# Designing a nanobody against a LysR family regulator

The target is a LysR family transcriptional regulator from Bacillales, possibly just one domain.

Target sequence: MEIKWLKTFIIAASYENFRQASEDLFLTQPAVSKHIQRLQQELGAELFKKKGKHIALTEAGRFFLPHAQKMVRAYEEGVGNFKLWKQGYNRKLTISES

Starting nanobody, numbered sequentially like the target: QVQLQESGGGLVQAGGSLRLSCAASGNLLSILLVGWYRQAPGKEREFVAAINIFNETKYADSVKGRFTISRDNAKNTVYLQMNSLKPEDTAVYYCASLRRDYWGQGTQVTVSS

Predicted starting complex, target first:
Amino acid sequence: MEIKWLKTFIIAASYENFRQASEDLFLTQPAVSKHIQRLQQELGAELFKKKGKHIALTEAGRFFLPHAQKMVRAYEEGVGNFKLWKQGYNRKLTISES
Amino acid sequence: QVQLQESGGGLVQAGGSLRLSCAASGNLLSILLVGWYRQAPGKEREFVAAINIFNETKYADSVKGRFTISRDNAKNTVYLQMNSLKPEDTAVYYCASLRRDYWGQGTQVTVSS
């Protein structure tokens, strides 16, 4: 499972539109569709359904959305907190003992 | 809802730097994509750079390596750091929300040779 698939799902769910999601993610529409397909394959469920010219979340999609958001937030917080720790660590290594 | 206001433009010599600011009224986190666009006299507006809520960025080829877009959610502001400026960068720079539904009034950047 790739974090980029989760990010794609979150944005696609927010707009209910793969074109708008692709613009926000700097991806092509086929790439957005591919990320969603790979995520659905891993979860064993469809997360979106067709609704006219738009898409809509399925029941599985509505269930998974808050979990996807938590996963991405935890990923970004973990990387961000590590970066801050590393900056503090590097400052301690460079601080003179004066 | 959320409005965007540009600042930081001015006159600068070629090779110089400027930092543009795009201040959001309200919560910047409600704006999923913020972009910078520019328009030179007699030309169409063109894409410069964009940043999404995941801090992923995209740049036009003409500014890649020279311009850096960033966002500071605590200050409700998006920045465009413009380095190694060229006379060809002279334009009115616009900050815009996701679907280009909201455009600011623009800030003039003039790069003298």

All structures and binding effects here are computed estimates, untested by experiment.

## Phe54Tyr/Leu98Ile

Problem: Binder Phe54, in CDR2, rests against target Lys7, Ile10, Ile11 and Val72; Leu98, in CDR3, has no steady contact. Does Phe54Tyr/Leu98Ile reduce predicted affinity?

Solution: Yes, affinity seems to decrease, and no reliable pose emerges. The largely hydrophobic patch may disfavor tyrosine's hydroxyl.

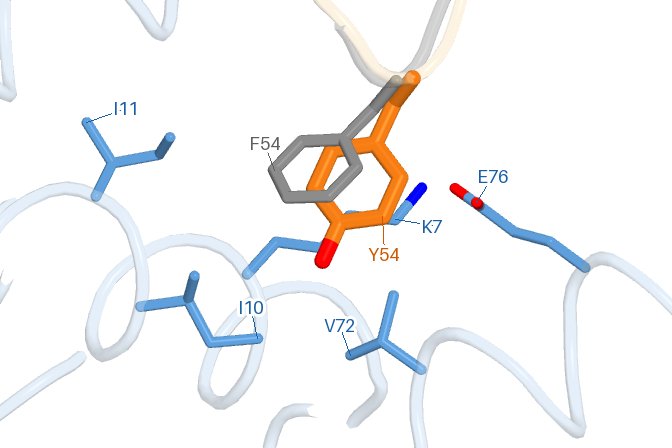
Phe54Tyr overlaid near target Lys7, Ile10, Ile11 and Val72, with the old side chain gray, the new orange and target residues blue. Throughout, dashed lines are the polar contacts of just the one model drawn; the text follows the consensus of the predictions, so the two can differ.

## Asn52Arg/Leu98Asp

Problem: Binder Asn52, in CDR2, hydrogen-bonds to target Asp24's backbone and touches Phe26; Leu98 lacks a partner. Does Asn52Arg/Leu98Asp leave predicted binding unchanged?

Solution: No, it falls sharply, with no dependable pose. Arginine may be too long, and aspartate could repel the target's acidic residues.

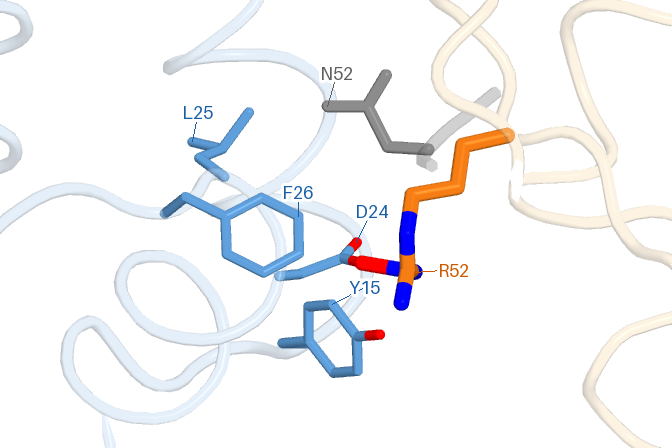
Asn52Arg near target Asp24, Leu25 and Phe26.

## Leu32Asn/Leu33Thr

Problem: In CDR1, Leu32 touches target Tyr15, and Leu33 touches Asp24 and Phe26. True or false: Leu32Asn/Leu33Thr would cost predicted binding.

Solution: False; the model gains binding, and both mutations carry forward. Asn32 hydrogen-bonds to target Tyr15, Thr33 bonds to Asp24 while still touching Phe26, and binder Leu98 reaches Glu23. Small polar side chains probably suit these partners better than leucine, whose side chain cannot hydrogen-bond.

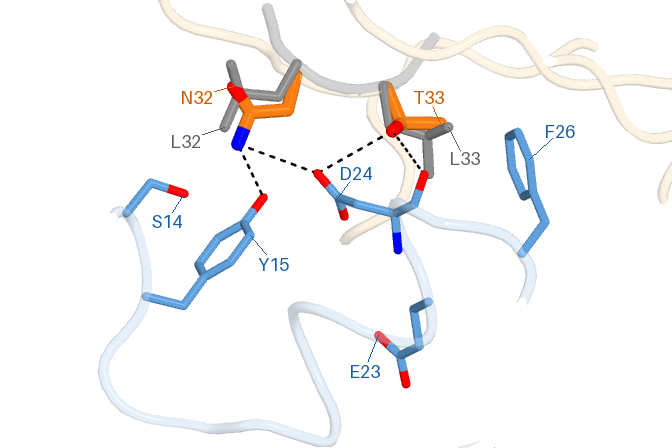
Leu32Asn/Leu33Thr near target Tyr15, Asp24 and Phe26.

## Asn32Thr/Ala50Met/Ile51Val

Problem: Asn32 bonds to target Tyr15; in CDR2, Ala50 touches Phe26 and Ile51 grazes it. Will Asn32Thr/Ala50Met/Ile51Val strengthen modeled binding?

Solution: No, modeled binding weakens. Thr32 keeps the bond and Met50 touches target Phe26, but binder residues 33, 51 and 52 lose that ring. Methionine may crowd them away.

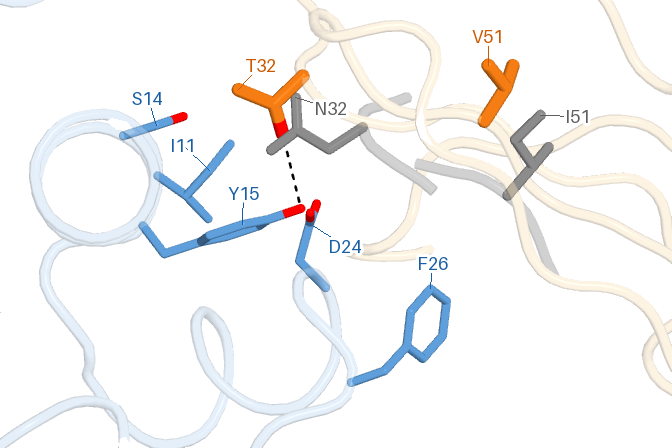
Asn32Thr and Ile51Val with target Tyr15 and Phe26.

## Asn32Gly/Glu56Ser/Lys58Asn

Problem: Asn32 bonds to target Tyr15. In CDR2, Glu56 forms a salt bridge with target Lys7 and, like Lys58, touches Phe26. Any predicted benefit from Asn32Gly/Glu56Ser/Lys58Asn?

Solution: None. It is a large predicted liability, leaving the pose uncertain. Shortening all three side chains probably sacrifices polar bonds and packing together.

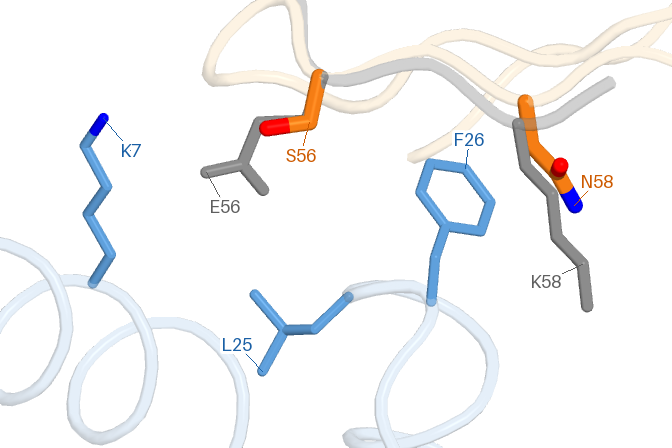
Glu56Ser/Lys58Asn near target Lys7 and Phe26.

## Thr57Gln/Leu98Met/Arg100Gln

Problem: Thr57, in CDR2, skims target Phe26. In CDR3, Leu98 touches Glu23 and Asp24, while Arg100 has no steady contact. Does Thr57Gln/Leu98Met/Arg100Gln reduce predicted affinity?

Solution: No, affinity seems to increase greatly, and all three are kept. Gln57 still skims target Phe26, Met98 touches Asp24, and Gln100 remains unengaged. Binder Asn32 adds packing on Ile11 and a hydrogen bond to Ser14. Better seating of CDR1 may help, but no single mutation can take credit.

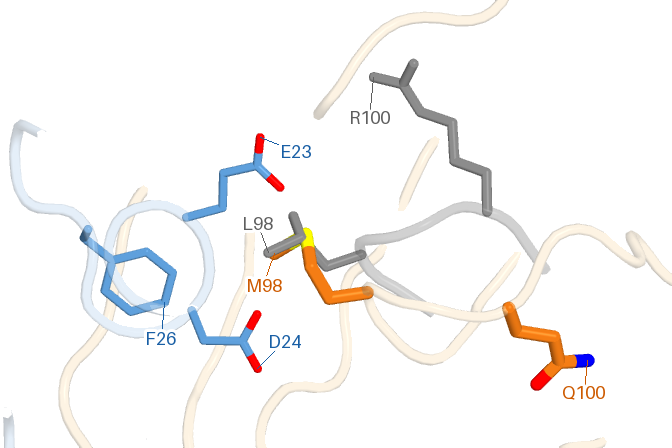
Leu98Met/Arg100Gln with target Glu23, Asp24 and Phe26.

## Ala50Ile/Phe54Ile

Problem: Ala50 touches target Phe26, and Phe54 now reaches Leu25 alongside Lys7, Ile10, Ile11 and Val72. Does Ala50Ile/Phe54Ile leave predicted binding unchanged?

Solution: No, it drops steeply, without a trustworthy pose. Branched isoleucine may crowd position 50 yet cover less than a ring at 54.

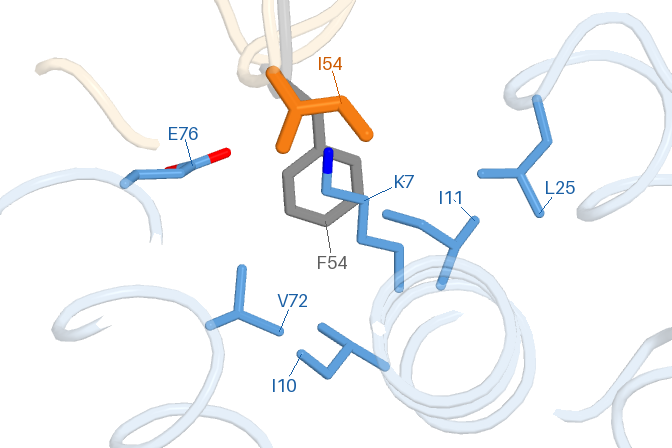
Phe54Ile overlaid near target Ile10, Ile11, Leu25 and Val72.

## Phe54Asn/Lys58Tyr

Problem: Phe54 occupies the target's hydrophobic patch, and Lys58 lies against target Phe26. True or false: Phe54Asn/Lys58Tyr would cost predicted binding.

Solution: True, the predicted loss is large and the pose unresolved. Small, polar asparagine is probably a poor match for that patch.

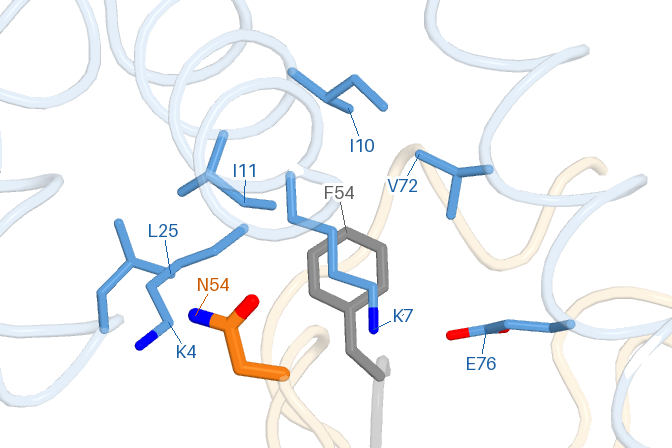
Phe54Asn near target Ile10, Ile11, Leu25 and Val72.

## Ile51Met/Ile53Phe

Problem: Ile51 grazes target Phe26, and Ile53, also in CDR2, touches Ile11. Will Ile51Met/Ile53Phe let the modeled binder engage more strongly?

Solution: No, far less strongly in the model. Met51 finds no partner, while Phe53 takes over target Lys7, Ile10, Ile11 and Val72. The pose shifts, and binder Asn32 loses both hydrogen bonds. The new ring may displace Phe54, which now reaches target Lys4 and Leu27.

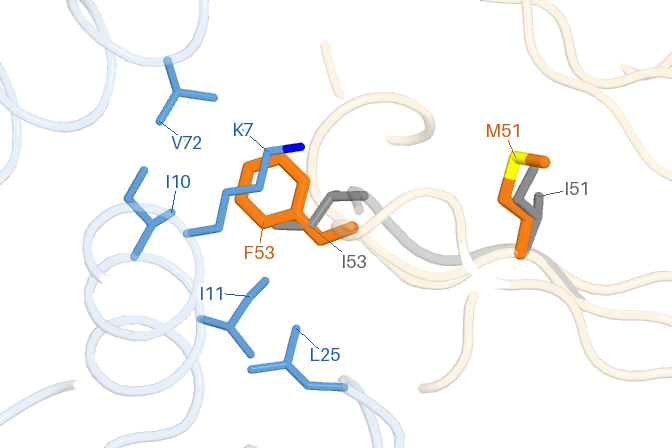
Ile51Met/Ile53Phe overlaid with target Lys7, Ile10, Ile11 and Val72.

## Phe54Thr/Arg99Ser

Problem: Phe54 covers the hydrophobic patch. Arg99, in CDR3, touches target Tyr15 and Gln20 and forms salt bridges with Glu23 and Asp24, though positive Arg19 is nearby. Any predicted benefit from Phe54Thr/Arg99Ser?

Solution: None; predicted binding suffers badly, and no pose is convincing. Losing both the ring and the charge probably removes two anchors.

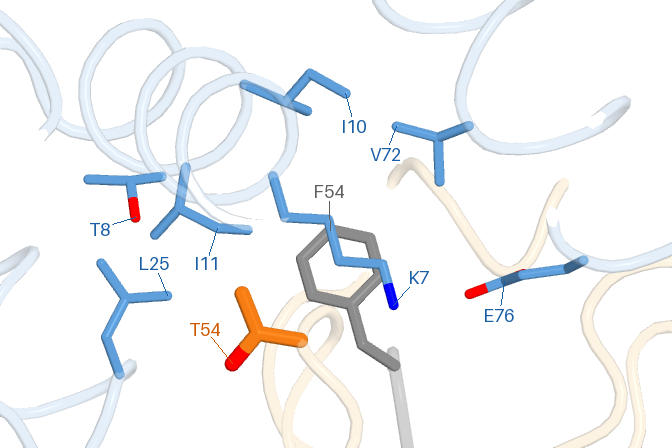
Phe54Thr near target Ile10, Ile11, Leu25 and Val72.

## Asn52Phe/Arg99Ser

Problem: Asn52 bonds to target Asp24's backbone and touches Phe26; Arg99 pairs with Glu23 and Asp24. Does Asn52Phe/Arg99Ser reduce predicted affinity?

Solution: Yes, affinity seems to plunge. The binder docks differently, with Phe52 against target Glu77, Gly80 and Asn81, and Ser99 bonded to Glu76. Losing both links to Asp24 may undo the original arrangement.

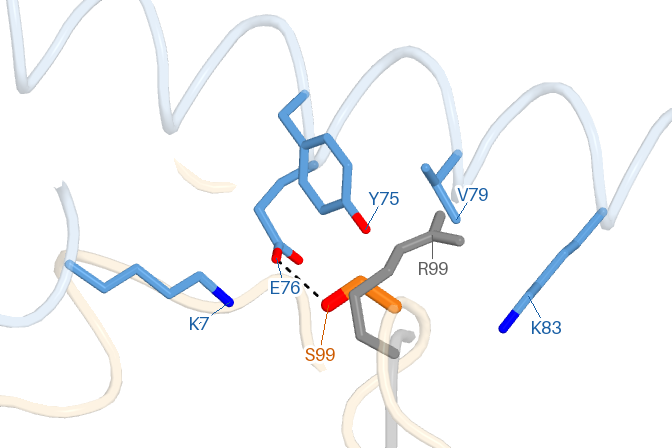
Arg99Ser overlaid near target Glu76 and Val79.

## Ala50Val/Asn52Trp

Problem: Ala50 and Asn52 both touch target Phe26, and Asn52 bonds to Asp24's backbone. Does Ala50Val/Asn52Trp leave predicted binding unchanged?

Solution: No, it goes far down, with no credible pose. There may be too little room here for larger side chains.

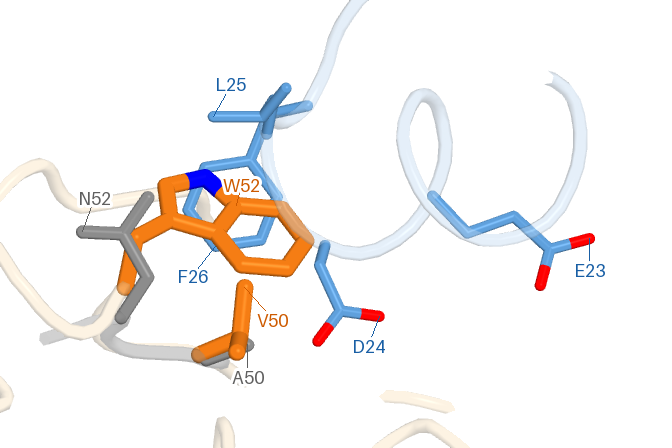
Ala50Val/Asn52Trp overlaid near target Asp24 and Phe26.

## Leu29Arg/Val34Leu

Problem: Neither Leu29 nor Val34, both in CDR1, steadily touches the target. True or false: Leu29Arg/Val34Leu would cost predicted binding.

Solution: False; predicted binding improves, making this the best design so far. Neither new residue gains a steady contact, and binder Asn52 stops touching target Phe26. The contacts do not explain the gain.

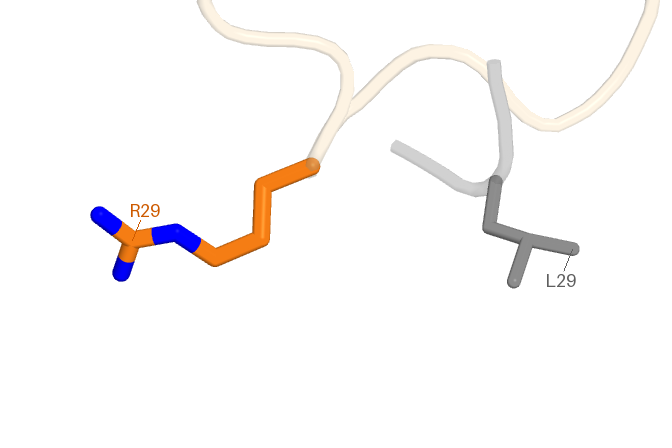
Leu29Arg in an overlay, with no target residue close enough to draw.

## Asn32Arg/Ile53Thr/Arg99Ser

Problem: Asn32 bonds to target Ser14 and Tyr15, and Ile53 touches Ile11. Arg99 bonds to Tyr15 and Gln20's backbone besides pairing with Glu23 and Asp24. Will Asn32Arg/Ile53Thr/Arg99Ser strengthen modeled binding?

Solution: No, modeled binding is much weaker. Arg32 bonds to target Ser14 but no longer Tyr15, Thr53 still touches Ile11, and Ser99 merely brushes Glu23. Short, neutral serine probably cannot replace arginine's network.

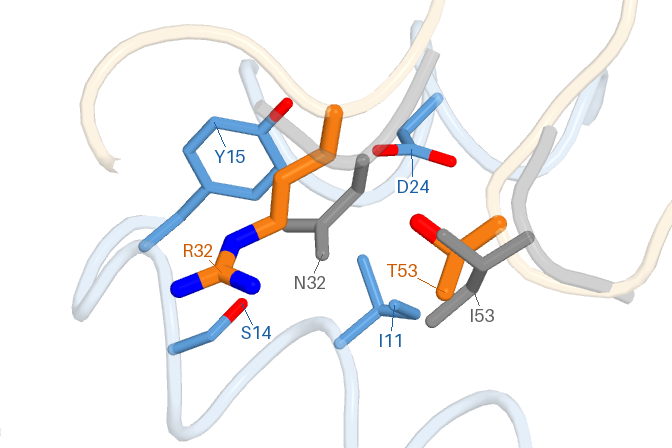
Asn32Arg/Ile53Thr near target Ile11, Ser14 and Tyr15.

## Asn32Tyr/Ile51Trp/Phe54Tyr

Problem: Asn32 bonds to target Ser14 and Tyr15, Ile51 grazes Phe26, and Phe54 fills the hydrophobic patch. Any predicted benefit from Asn32Tyr/Ile51Trp/Phe54Tyr?

Solution: None; it is a severe predicted liability. The pose shifts: Tyr32 trades its bonds for packing on target Ile10, Trp51 lacks a partner, and Tyr54 leaves Ile10, Ile11 and Val72, bonding to Thr8. The added bulk may force this move.

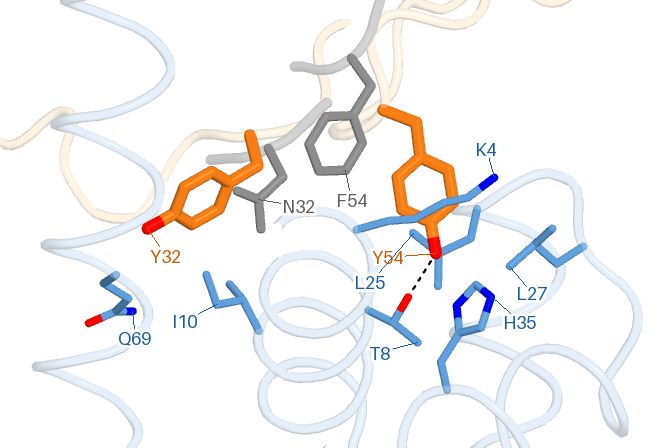
Asn32Tyr and Phe54Tyr overlaid near target Thr8, Ile10 and Leu25.

## Ser30Thr/Phe54Leu

Problem: In CDR1, Ser30's backbone bonds to target Tyr15; Phe54 sits on the hydrophobic patch. Does Ser30Thr/Phe54Leu reduce predicted affinity?

Solution: Yes, affinity seems to fall heavily. Thr30 loses contact, Leu54 touches only target Lys4, Lys7 and Leu25, and binder Asn32 and Thr33 lose hydrogen bonds. Hydrophobicity alone may not substitute for the ring's shape.

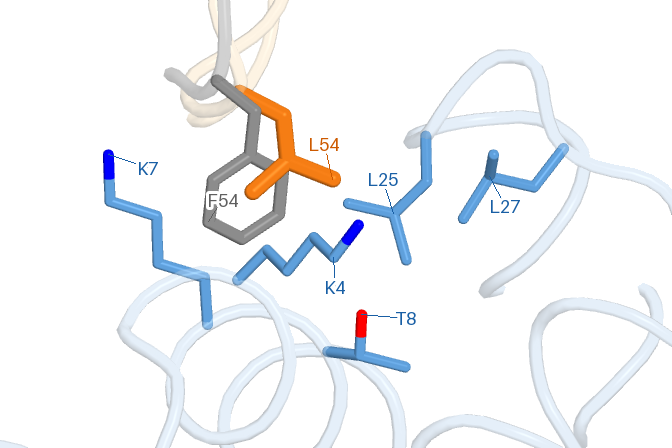
Phe54Leu overlaid near target Lys4, Lys7 and Leu25.

## Thr33Pro/Phe54Tyr

Problem: Thr33 bonds to target Asp24's backbone and side chain, and Phe54 spans the hydrophobic patch. Does Thr33Pro/Phe54Tyr leave predicted binding unchanged?

Solution: No, it declines sharply. Tyr54 keeps the patch except target Ile10, while Pro33 touches Asp24 and Phe26 without hydrogen bonding. Binder Asn32 also loses Ile11 and Ser14. Proline, which has no hydrogen-bond donor, may unsettle CDR1.

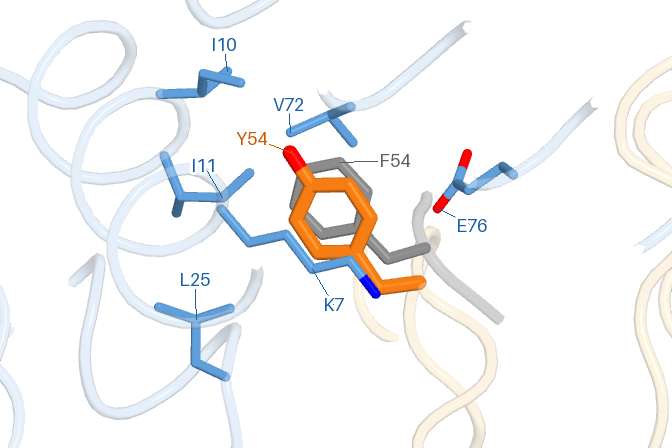
Phe54Tyr near target Lys7, Ile11, Leu25 and Val72.

## What this target wants

The best design combines Leu29Arg/Leu32Asn/Leu33Thr/Val34Leu/Thr57Gln/Leu98Met/Arg100Gln. It is predicted to bind far better than the start, through a confidently modeled interface.

Final sequence: QVQLQESGGGLVQAGGSLRLSCAASGNLRSINTLGWYRQAPGKEREFVAAINIFNEQKYADSVKGRFTISRDNAKNTVYLQMNSLKPEDTAVYYCASMRQDYWGQGTQVTVSS

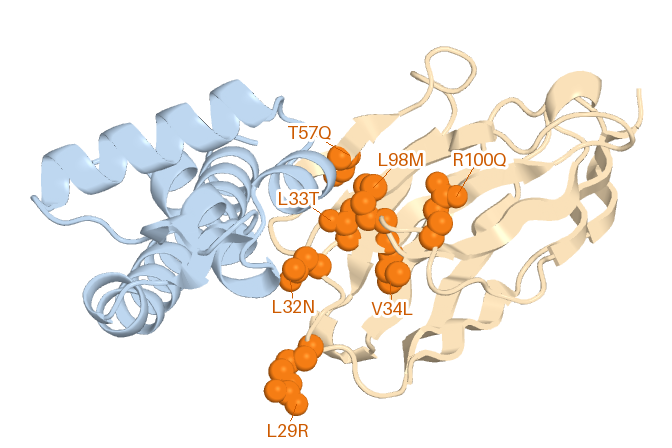
The final complex, with the target pale blue, the binder pale orange and mutated side chains as orange spheres.

The predictions favor small polar residues in CDR1: Asn32 bonding to target Ser14 and Tyr15, and Thr33 to Asp24, supported by Ser30's backbone bond to Tyr15. In CDR2, they favor Phe54 on the hydrophobic patch, Ile53 against target Ile11, and compact Asn52 at Asp24's backbone. Binder Ala50, Glu56, Lys58 and Met98 surround target Phe26, while long, positive Arg99 pairs with Glu23 and Asp24.

The models argue against extra bulk at binder positions 50 to 53, proline at 33, and replacing Asn32, Phe54 or Arg99. Because every variant combines mutations, these preferences for individual positions remain inferences.